# A minibinder against a Bacteroidales glycosyltransferase

The target was a glycosyltransferase family 2 protein from Bacteroidales, possibly a single domain of it. Its site combined a β-strand available for backbone pairing with neighboring helices and loops.

Target sequence: MNMRQPLVSINITTYNSSKFIIETLESAKMQTYQNIELIVSDDSSVDNTVELCRKWIEKNRERFVRCKVITVEKNTGIAANCNRAMNASNGEWIKELAGDDIFLPNCVEDNINYVMAHPEINILFSNMIHFNDTFCQQNIVNNATLHKKLNIFSLWVQKDN

Starting binder: GESYYLKAKTSEEAFKAIQKVLPGISKRQVMRVIKKAKKNGGKVKVAALSIDENGNDREIIIDLEDEDLN

Predicted starting complex, target first:
Amino acid sequence: MNMRQPLVSINITTYNSSKFIIETLESAKMQTYQNIELIVSDDSSVDNTVELCRKWIEKNRERFVRCKVITVEKNTGIAANCNRAMNASNGEWIKELAGDDIFLPNCVEDNINYVMAHPEINILFSNMIHFNDTFCQQNIVNNATLHKKLNIFSLWVQKDN
Amino acid sequence: GESYYLKAKTSEEAFKAIQKVLPGISKRQVMRVIKKAKKNGGKVKVAALSIDENGNDREIIIDLEDEDLN
Repeated sequence: MNMRQPLVSINITTYNSSKFIIETLESAKMQTYQNIELIVSDDSSVDNTVELCRKWIEKNRERFVRCKVITVEKNTGIAANCNRAMNASNGEWIKELAGDDIFLPNCVEDNINYVMAHPEINILFSNMIHFNDTFCQQNIVNNATLHKKLNIFSLWVQKDN
Repeated sequence: GESYYLKAKTSEEAFKAIQKVLPGISKRQVMRVIKKAKKNGGKVKVAALSIDENGNDREIIIDLEDEDLN
């Protein structure tokens, strides 16, 4: 039985994400796993994405161990944006998430349980709903409904060092 | 579970090999895998958890070796 609760960084990369970013942020807040830091890294949005993130975080920061918003003066592309978030992360495990993705309330808990049970794994790819012993038809239906902007795999990376 | 041992000398070789096992993976995600392998002495073990077309759980394990470090 693994009773340890490692710090998890949820790294949200944004660029002109105003339409969906609040839903993405709410999905992070609703996680059953408690030991979460939230990193939002914006790639020079020209809409009100950054304003929405800062206002939402102001109202919701106590849900998280730490919150950080990173901005840059010009767009650098998704890889550079992801790396900025990674470099700012303190979590033992990091989940990468786009600013228009959502994930189910048990996502972090289930994926952390998996990696803690398989300590040899350094990187985990998973779909938004495909976790633990309860893969069932209801999970498939819910996943299909949520995947209007499908990402096949989301990424979990064990922190270096 | 399915298990794969992959060796790659370049990022393009790694992408092609991993993409055959995980068709939805991006080049950026593969670059993260390669970067971890380089920090782990040329090796990384990756898990992928998904659901197949019949709704069944699918667990895939990939052991990747970076040949430039070996």

The structures and binding effects described here, however believable, were computed and not measured.

At the start, binder strand 2 paired with target N122 to N127, while helix 2 lay against target I123, F125 and the helix carrying N83. Residues numbered above 70 belong to the target, and all others to the binder. Each variant was built from and compared with the reference, the best design up to that point.

## Along the paired strand

A48V/I51Y was predicted to be helpful and became the reference. Both positions lay on strand 2. V48, like the alanine before it, only grazed target F125. I51 had rested on H130 and I140, whereas Y51 lay against M128 and I129 and hydrogen-bonded to the I129 backbone. The binder shifted, bringing I18 and L22 onto F125 and taking R28 away from its salt bridge with E96. Better cover of the F125 ring may have contributed, though neither replacement was tested alone.

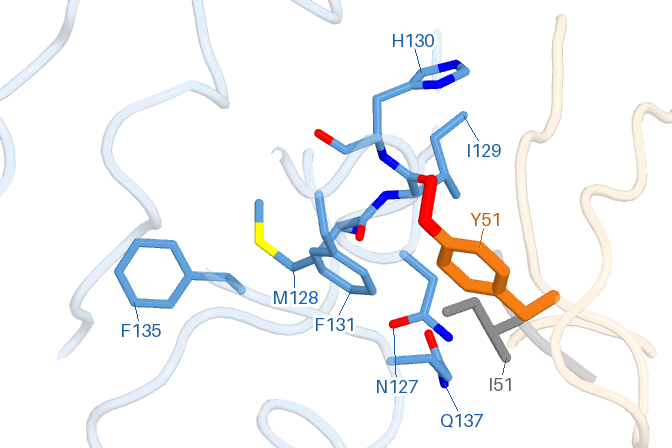
I51Y beside target M128, I129 and H130, with the old side chain in gray, the new in orange and target residues in blue. These views use one predicted model apiece and draw its polar contacts as dashes; the text goes by what most predictions agree on, which may be fewer bonds.

With I18Y/L49R, predicted binding was weaker. In helix 1, Y18 lost the isoleucine's contact with target F125. On strand 2, R49 gained a salt bridge to D110 and a hydrogen bond to N111 but gave up leucine's packing against S126 and I129. The binder moved again, restoring the R28 salt bridge while L22 and V30 left F125. The new polar bonds apparently did not repay the lost nonpolar contact.

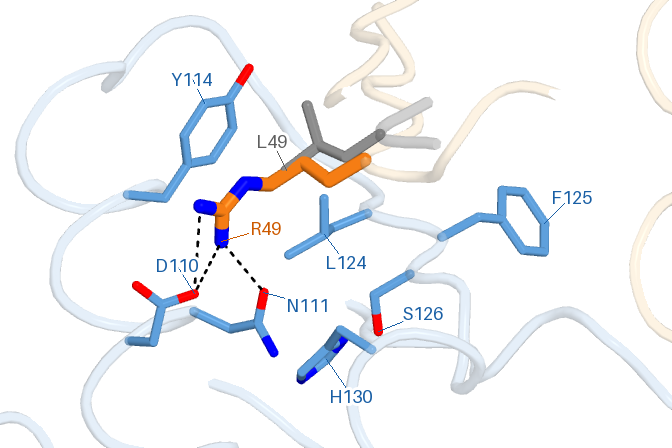
L49R among target D110, N111, Y114 and L124.

K45T/Y51T scored above the reference and replaced it. T45 kept the lysine's contacts with target E120 and I121 and its backbone bonds to N122 and I123. T51 exchanged the tyrosine's contacts for packing on F131 and a backbone hydrogen bond to N127. Threonine favors β-strands, so the pair may have steadied both ends of the pairing.

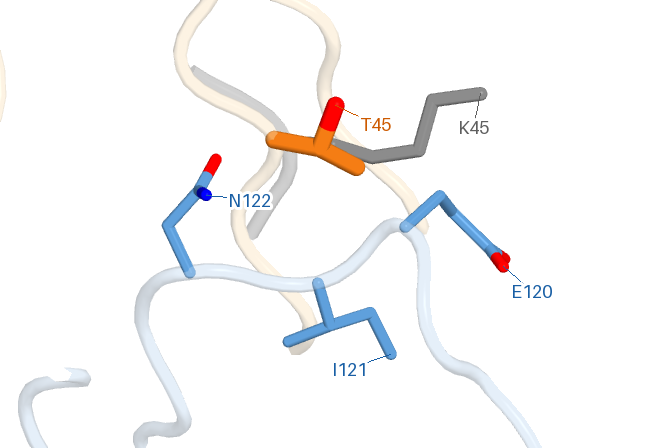
K45T next to target E120, I121 and N122.

The predicted effect of L22M/L49H was negative. In the loop after helix 1, M22 kept leucine's contacts and added target S126. H49 retained its backbone bonds and Y114 but traded L124 and S126 for M128. A polar ring probably suited this largely nonpolar patch less well than leucine.

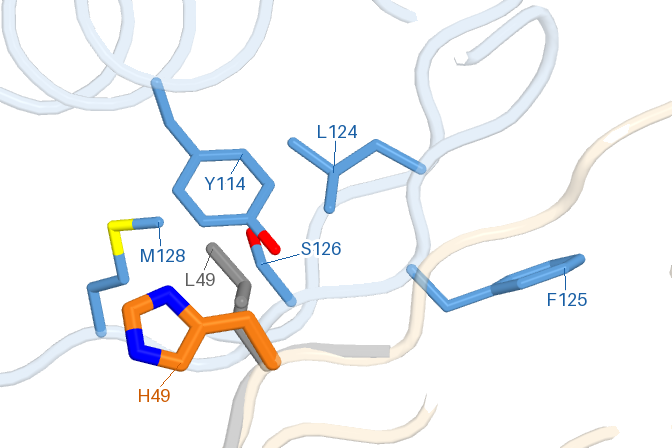
L49H with target Y114, L124, S126 and M128.

Predicted affinity was lower for K43I/E59Q. Loop position 43 hardly reached target N122 with either side chain. On strand 3, Q59 kept the glutamate's hydrogen bond to Y114 but no longer packed against it. A neutral amide may have been a poorer partner for the tyrosine hydroxyl than a carboxylate.

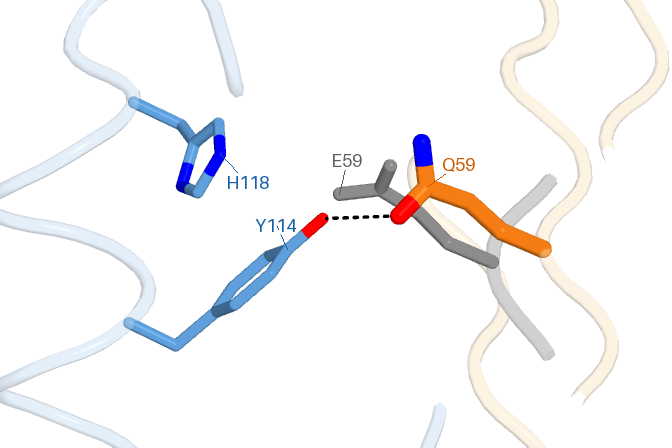
E59Q near target Y114 and H118.

## Helix 2 and the middle of the strand

V33M/D52Y was predicted to be harmful. V33 in helix 2 had fitted against target I123, L155 and V157, while the longer methionine reached M86, E96 and F125 instead. At the far end of strand 2, Y52 merely brushed H130, where aspartate had made no lasting contact. Losing valine's compact hydrophobic fit was a plausible cost.

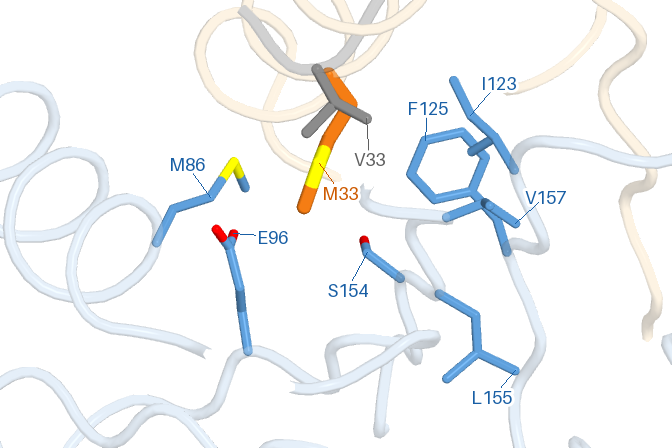
V33M among target M86, E96, I123, F125, L155 and V157.

A47L/E59R scored far below the reference. A47 sat in the middle of the paired strand, facing target Y114 and I121. Leucine kept those contacts and the backbone bonds and added L124, while R59 hydrogen-bonded to Y114 without packing on it. The contacts hardly accounted for so large a drop, although crowding at 47 and charge reversal at 59 were both possible causes.

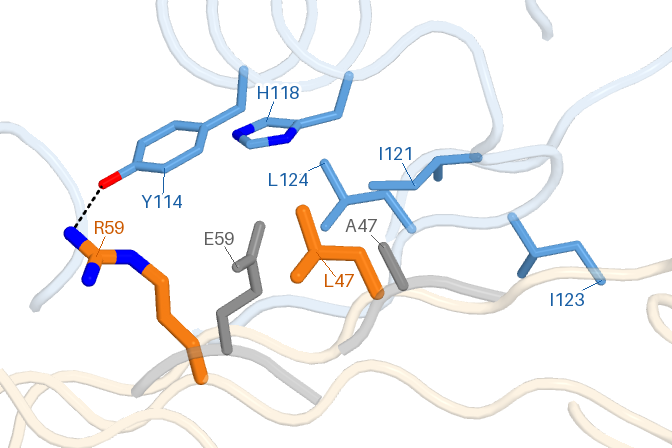
A47L and E59R with target Y114, H118, I121 and L124.

Predicted binding was much weaker with V30D/L49H. D30 in helix 2 still touched target F125, but put a carboxylate where valine had offered a nonpolar surface. H49 lost L124, S126 and the backbone pairing with N127, and A47 lost Y114. This pair fared worse than L22M/L49H, suggesting an added penalty for charge against F125.

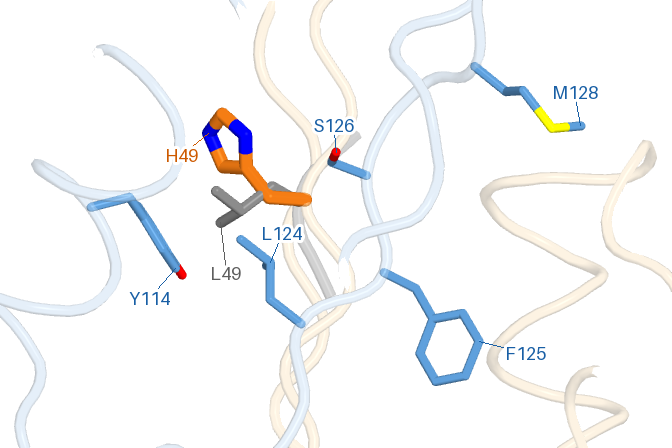
L49H beside target Y114, L124, F125 and S126.

Q29E/R32P lowered predicted affinity. Both lay in helix 2, where Q29 had only skimmed the target. R32, however, had packed against target A79 and C82, hydrogen-bonded to N83 and formed a salt bridge with E96. Neither new residue held a stable contact, and V33, K36 and A37 lost packing too, consistent with proline disturbing the helix as well as removing the arginine's bonds.

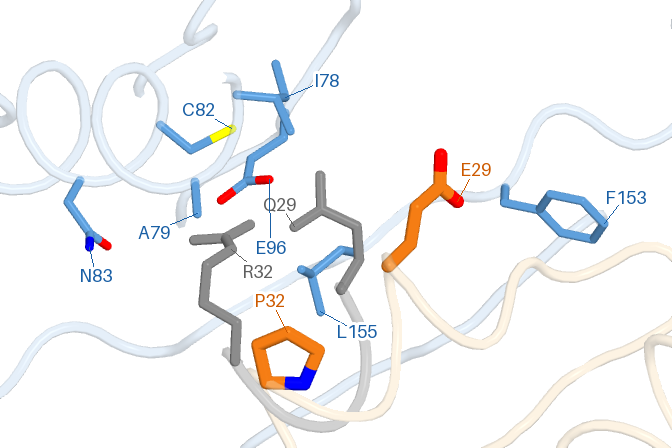
R32P and Q29E facing target A79, C82, N83 and E96.

## Around the loop from helix 2 to strand 2

I34F/V44L had a positive predicted effect and was carried forward as the reference. I34 in helix 2 and V44 at the start of strand 2 had each only just reached the target. F34 now packed against target I123, and L44 against N122. The larger hydrophobic side chains seemed to fill spare room beside the strand, though their separate shares were unknown.

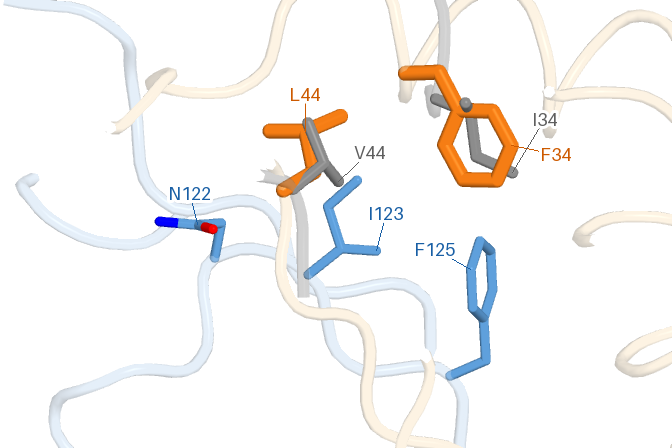
V44L and I34F alongside target N122, I123 and F125.

K39Q/K43M scored below this reference. Loop position 39 made no persistent target contact before or after, and 43 stayed at the fringe of N122. F34 even gained contact with F125, so the contacts did not explain the decline.

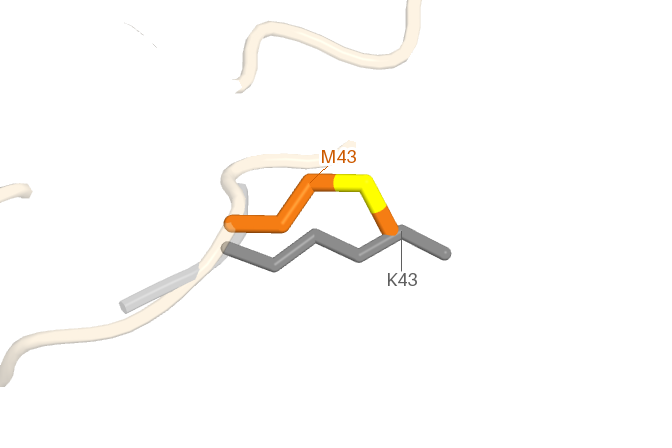
K43M, with no target residue close enough to be drawn.

K38E/V48M was predicted to be very harmful, and the binder could not be placed reliably. K38 in the loop had made a backbone hydrogen bond to target N122, and V48 had by then settled against F125. Glutamate might have been repelled by nearby D160, or methionine might have been too long for the strand interface, but neither idea could be checked without a dependable structure.

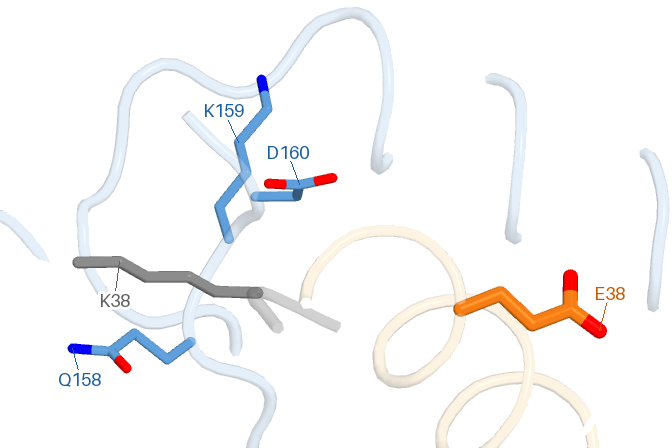
K38E near target Q158, K159 and D160, with the variant laid onto the earlier design's pose.

## The helix face and the strand beside it

R32M/T51I gave much lower predicted affinity. M32 preserved packing on target A79 and C82 but could not reproduce arginine's bonds to N83 and E96, and K36 lost its hydrogen bond to N87. I51 lost the backbone bond to N127 and made only glancing contact. Polar attachments thus disappeared from both helix and strand, and either loss could have mattered.

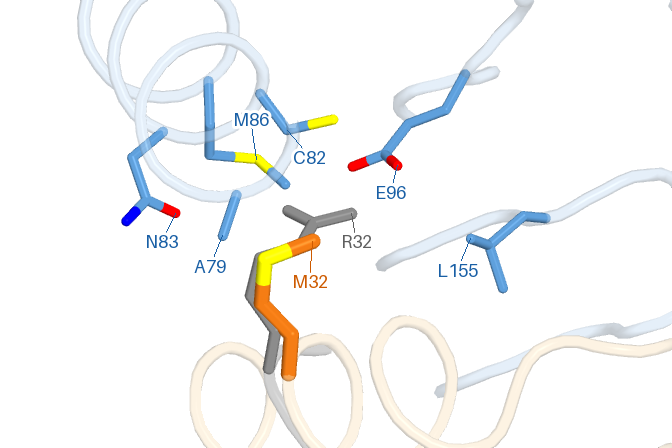
R32M with target A79, C82, N83 and E96.

For V33T/A47L, predicted binding was weaker. T33 left target I123 for F125 and V157, bringing a hydroxyl into hydrophobic surroundings. L47 again added L124, while R32 lost packing on N83 and K36 its bond to N87. As before, leucine's extra contact came with no net benefit.

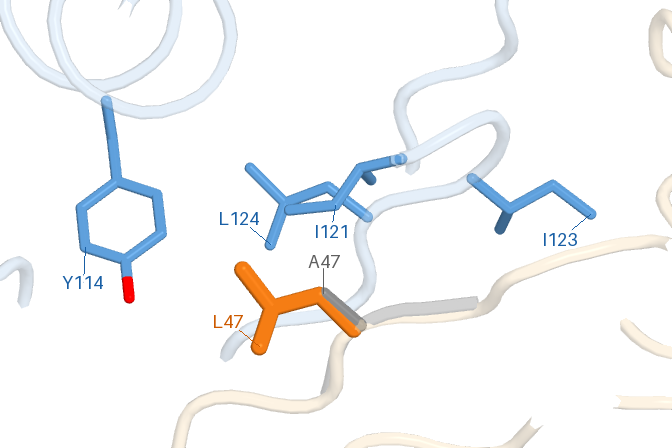
A47L against target Y114, I121, I123 and L124.

The predicted effect of V30K/A47S was strongly negative, with no trustworthy binding arrangement. V30 had covered target F125, and the A47 methyl had nestled against Y114 and I121. Both replacements put polar groups at these nonpolar contacts, a likely reason for the decline.

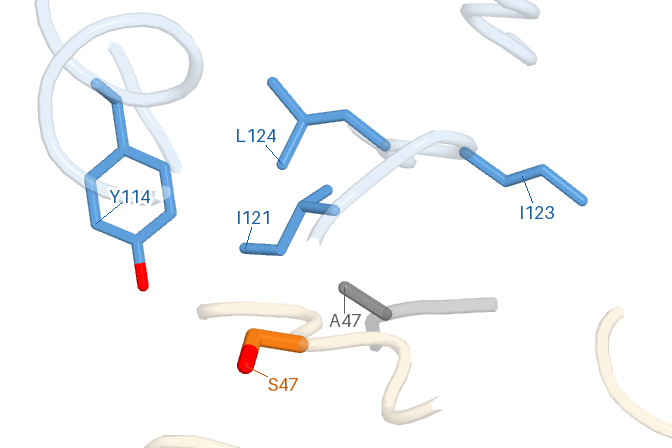
A47S near target Y114, I121 and L124.

L44Y/A47E also scored far below the reference and left the binder's position uncertain. Tyrosine added bulk where L44 had met target N122. Glutamate brought both size and charge to the A47 site, which would probably be costly to bury against Y114 and I121.

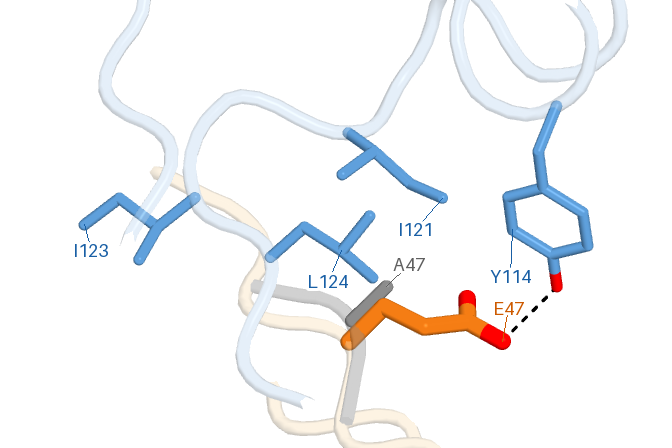
A47E by target Y114, I121, I123 and L124.

R32A/F34I made predicted binding much weaker. A32 lost all of arginine's contacts with target A79, C82, N83 and E96, and I34 no longer held I123. The binder shifted, and although R28 took over the E96 salt bridge, I18 and V30 came off F125. A substitute salt bridge appeared insufficient to offset these losses.

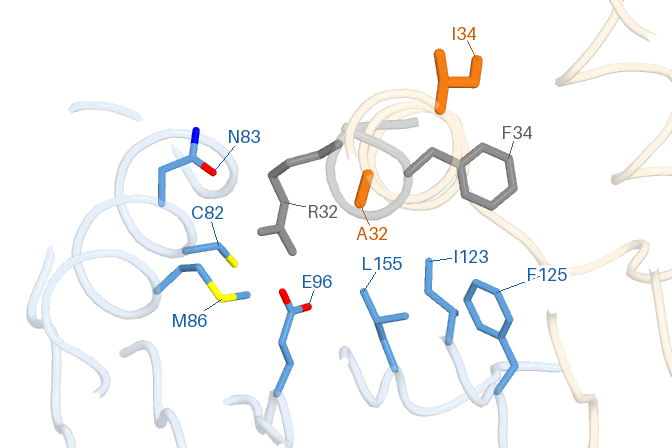
R32A and F34I with target C82, N83, E96, I123 and F125.

## The assembled interface

The best design was the reference established by I34F/V44L. It carried I34F/V44L/K45T/A48V/I51T relative to the start, scored far above it and had a confidently predicted interface.

Final binder: GESYYLKAKTSEEAFKAIQKVLPGISKRQVMRVFKKAKKNGGKLTVAVLSTDENGNDREIIIDLEDEDLN

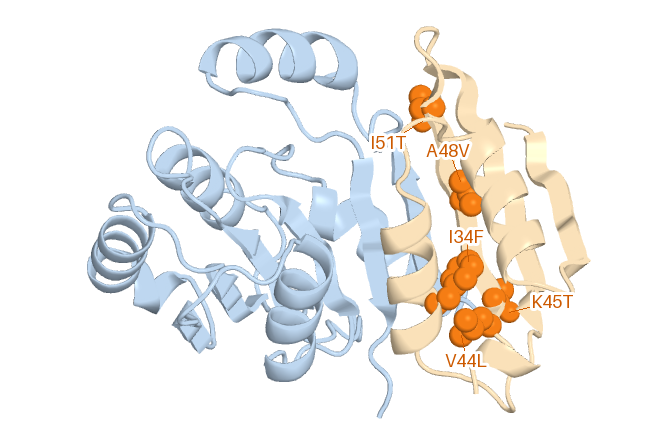
The whole final complex, with the target in pale blue, the binder in pale orange and side chains that differ from the start as orange spheres.

Because replacements came in pairs, preferences at single positions remained inferences. The predictions favored a binder strand paired with target N122 to N127 through positions 45, 47 and 49, with threonine at 45 and 51. On that strand they favored small, nonpolar A47 against Y114 and I121, and L49 against Y114 and L124, with E59 bonding to Y114 from the next strand.

They also favored hydrophobic cover for target F125 from I18, L22, I25, V30, V46 and V48, and for I123 from V33, F34, A37 and V46, with L44 beside N122. The polar part of the site was best served by R32 reaching N83 and E96, supported by K36 at N87.

The predictions argued against charge at 30, larger or polar residues at 47, polar residues at 49, methionine or threonine at 33, and removal of R32 or E59. Added contacts did not pay when they came at the expense of the strand pairing or the nonpolar packing around it.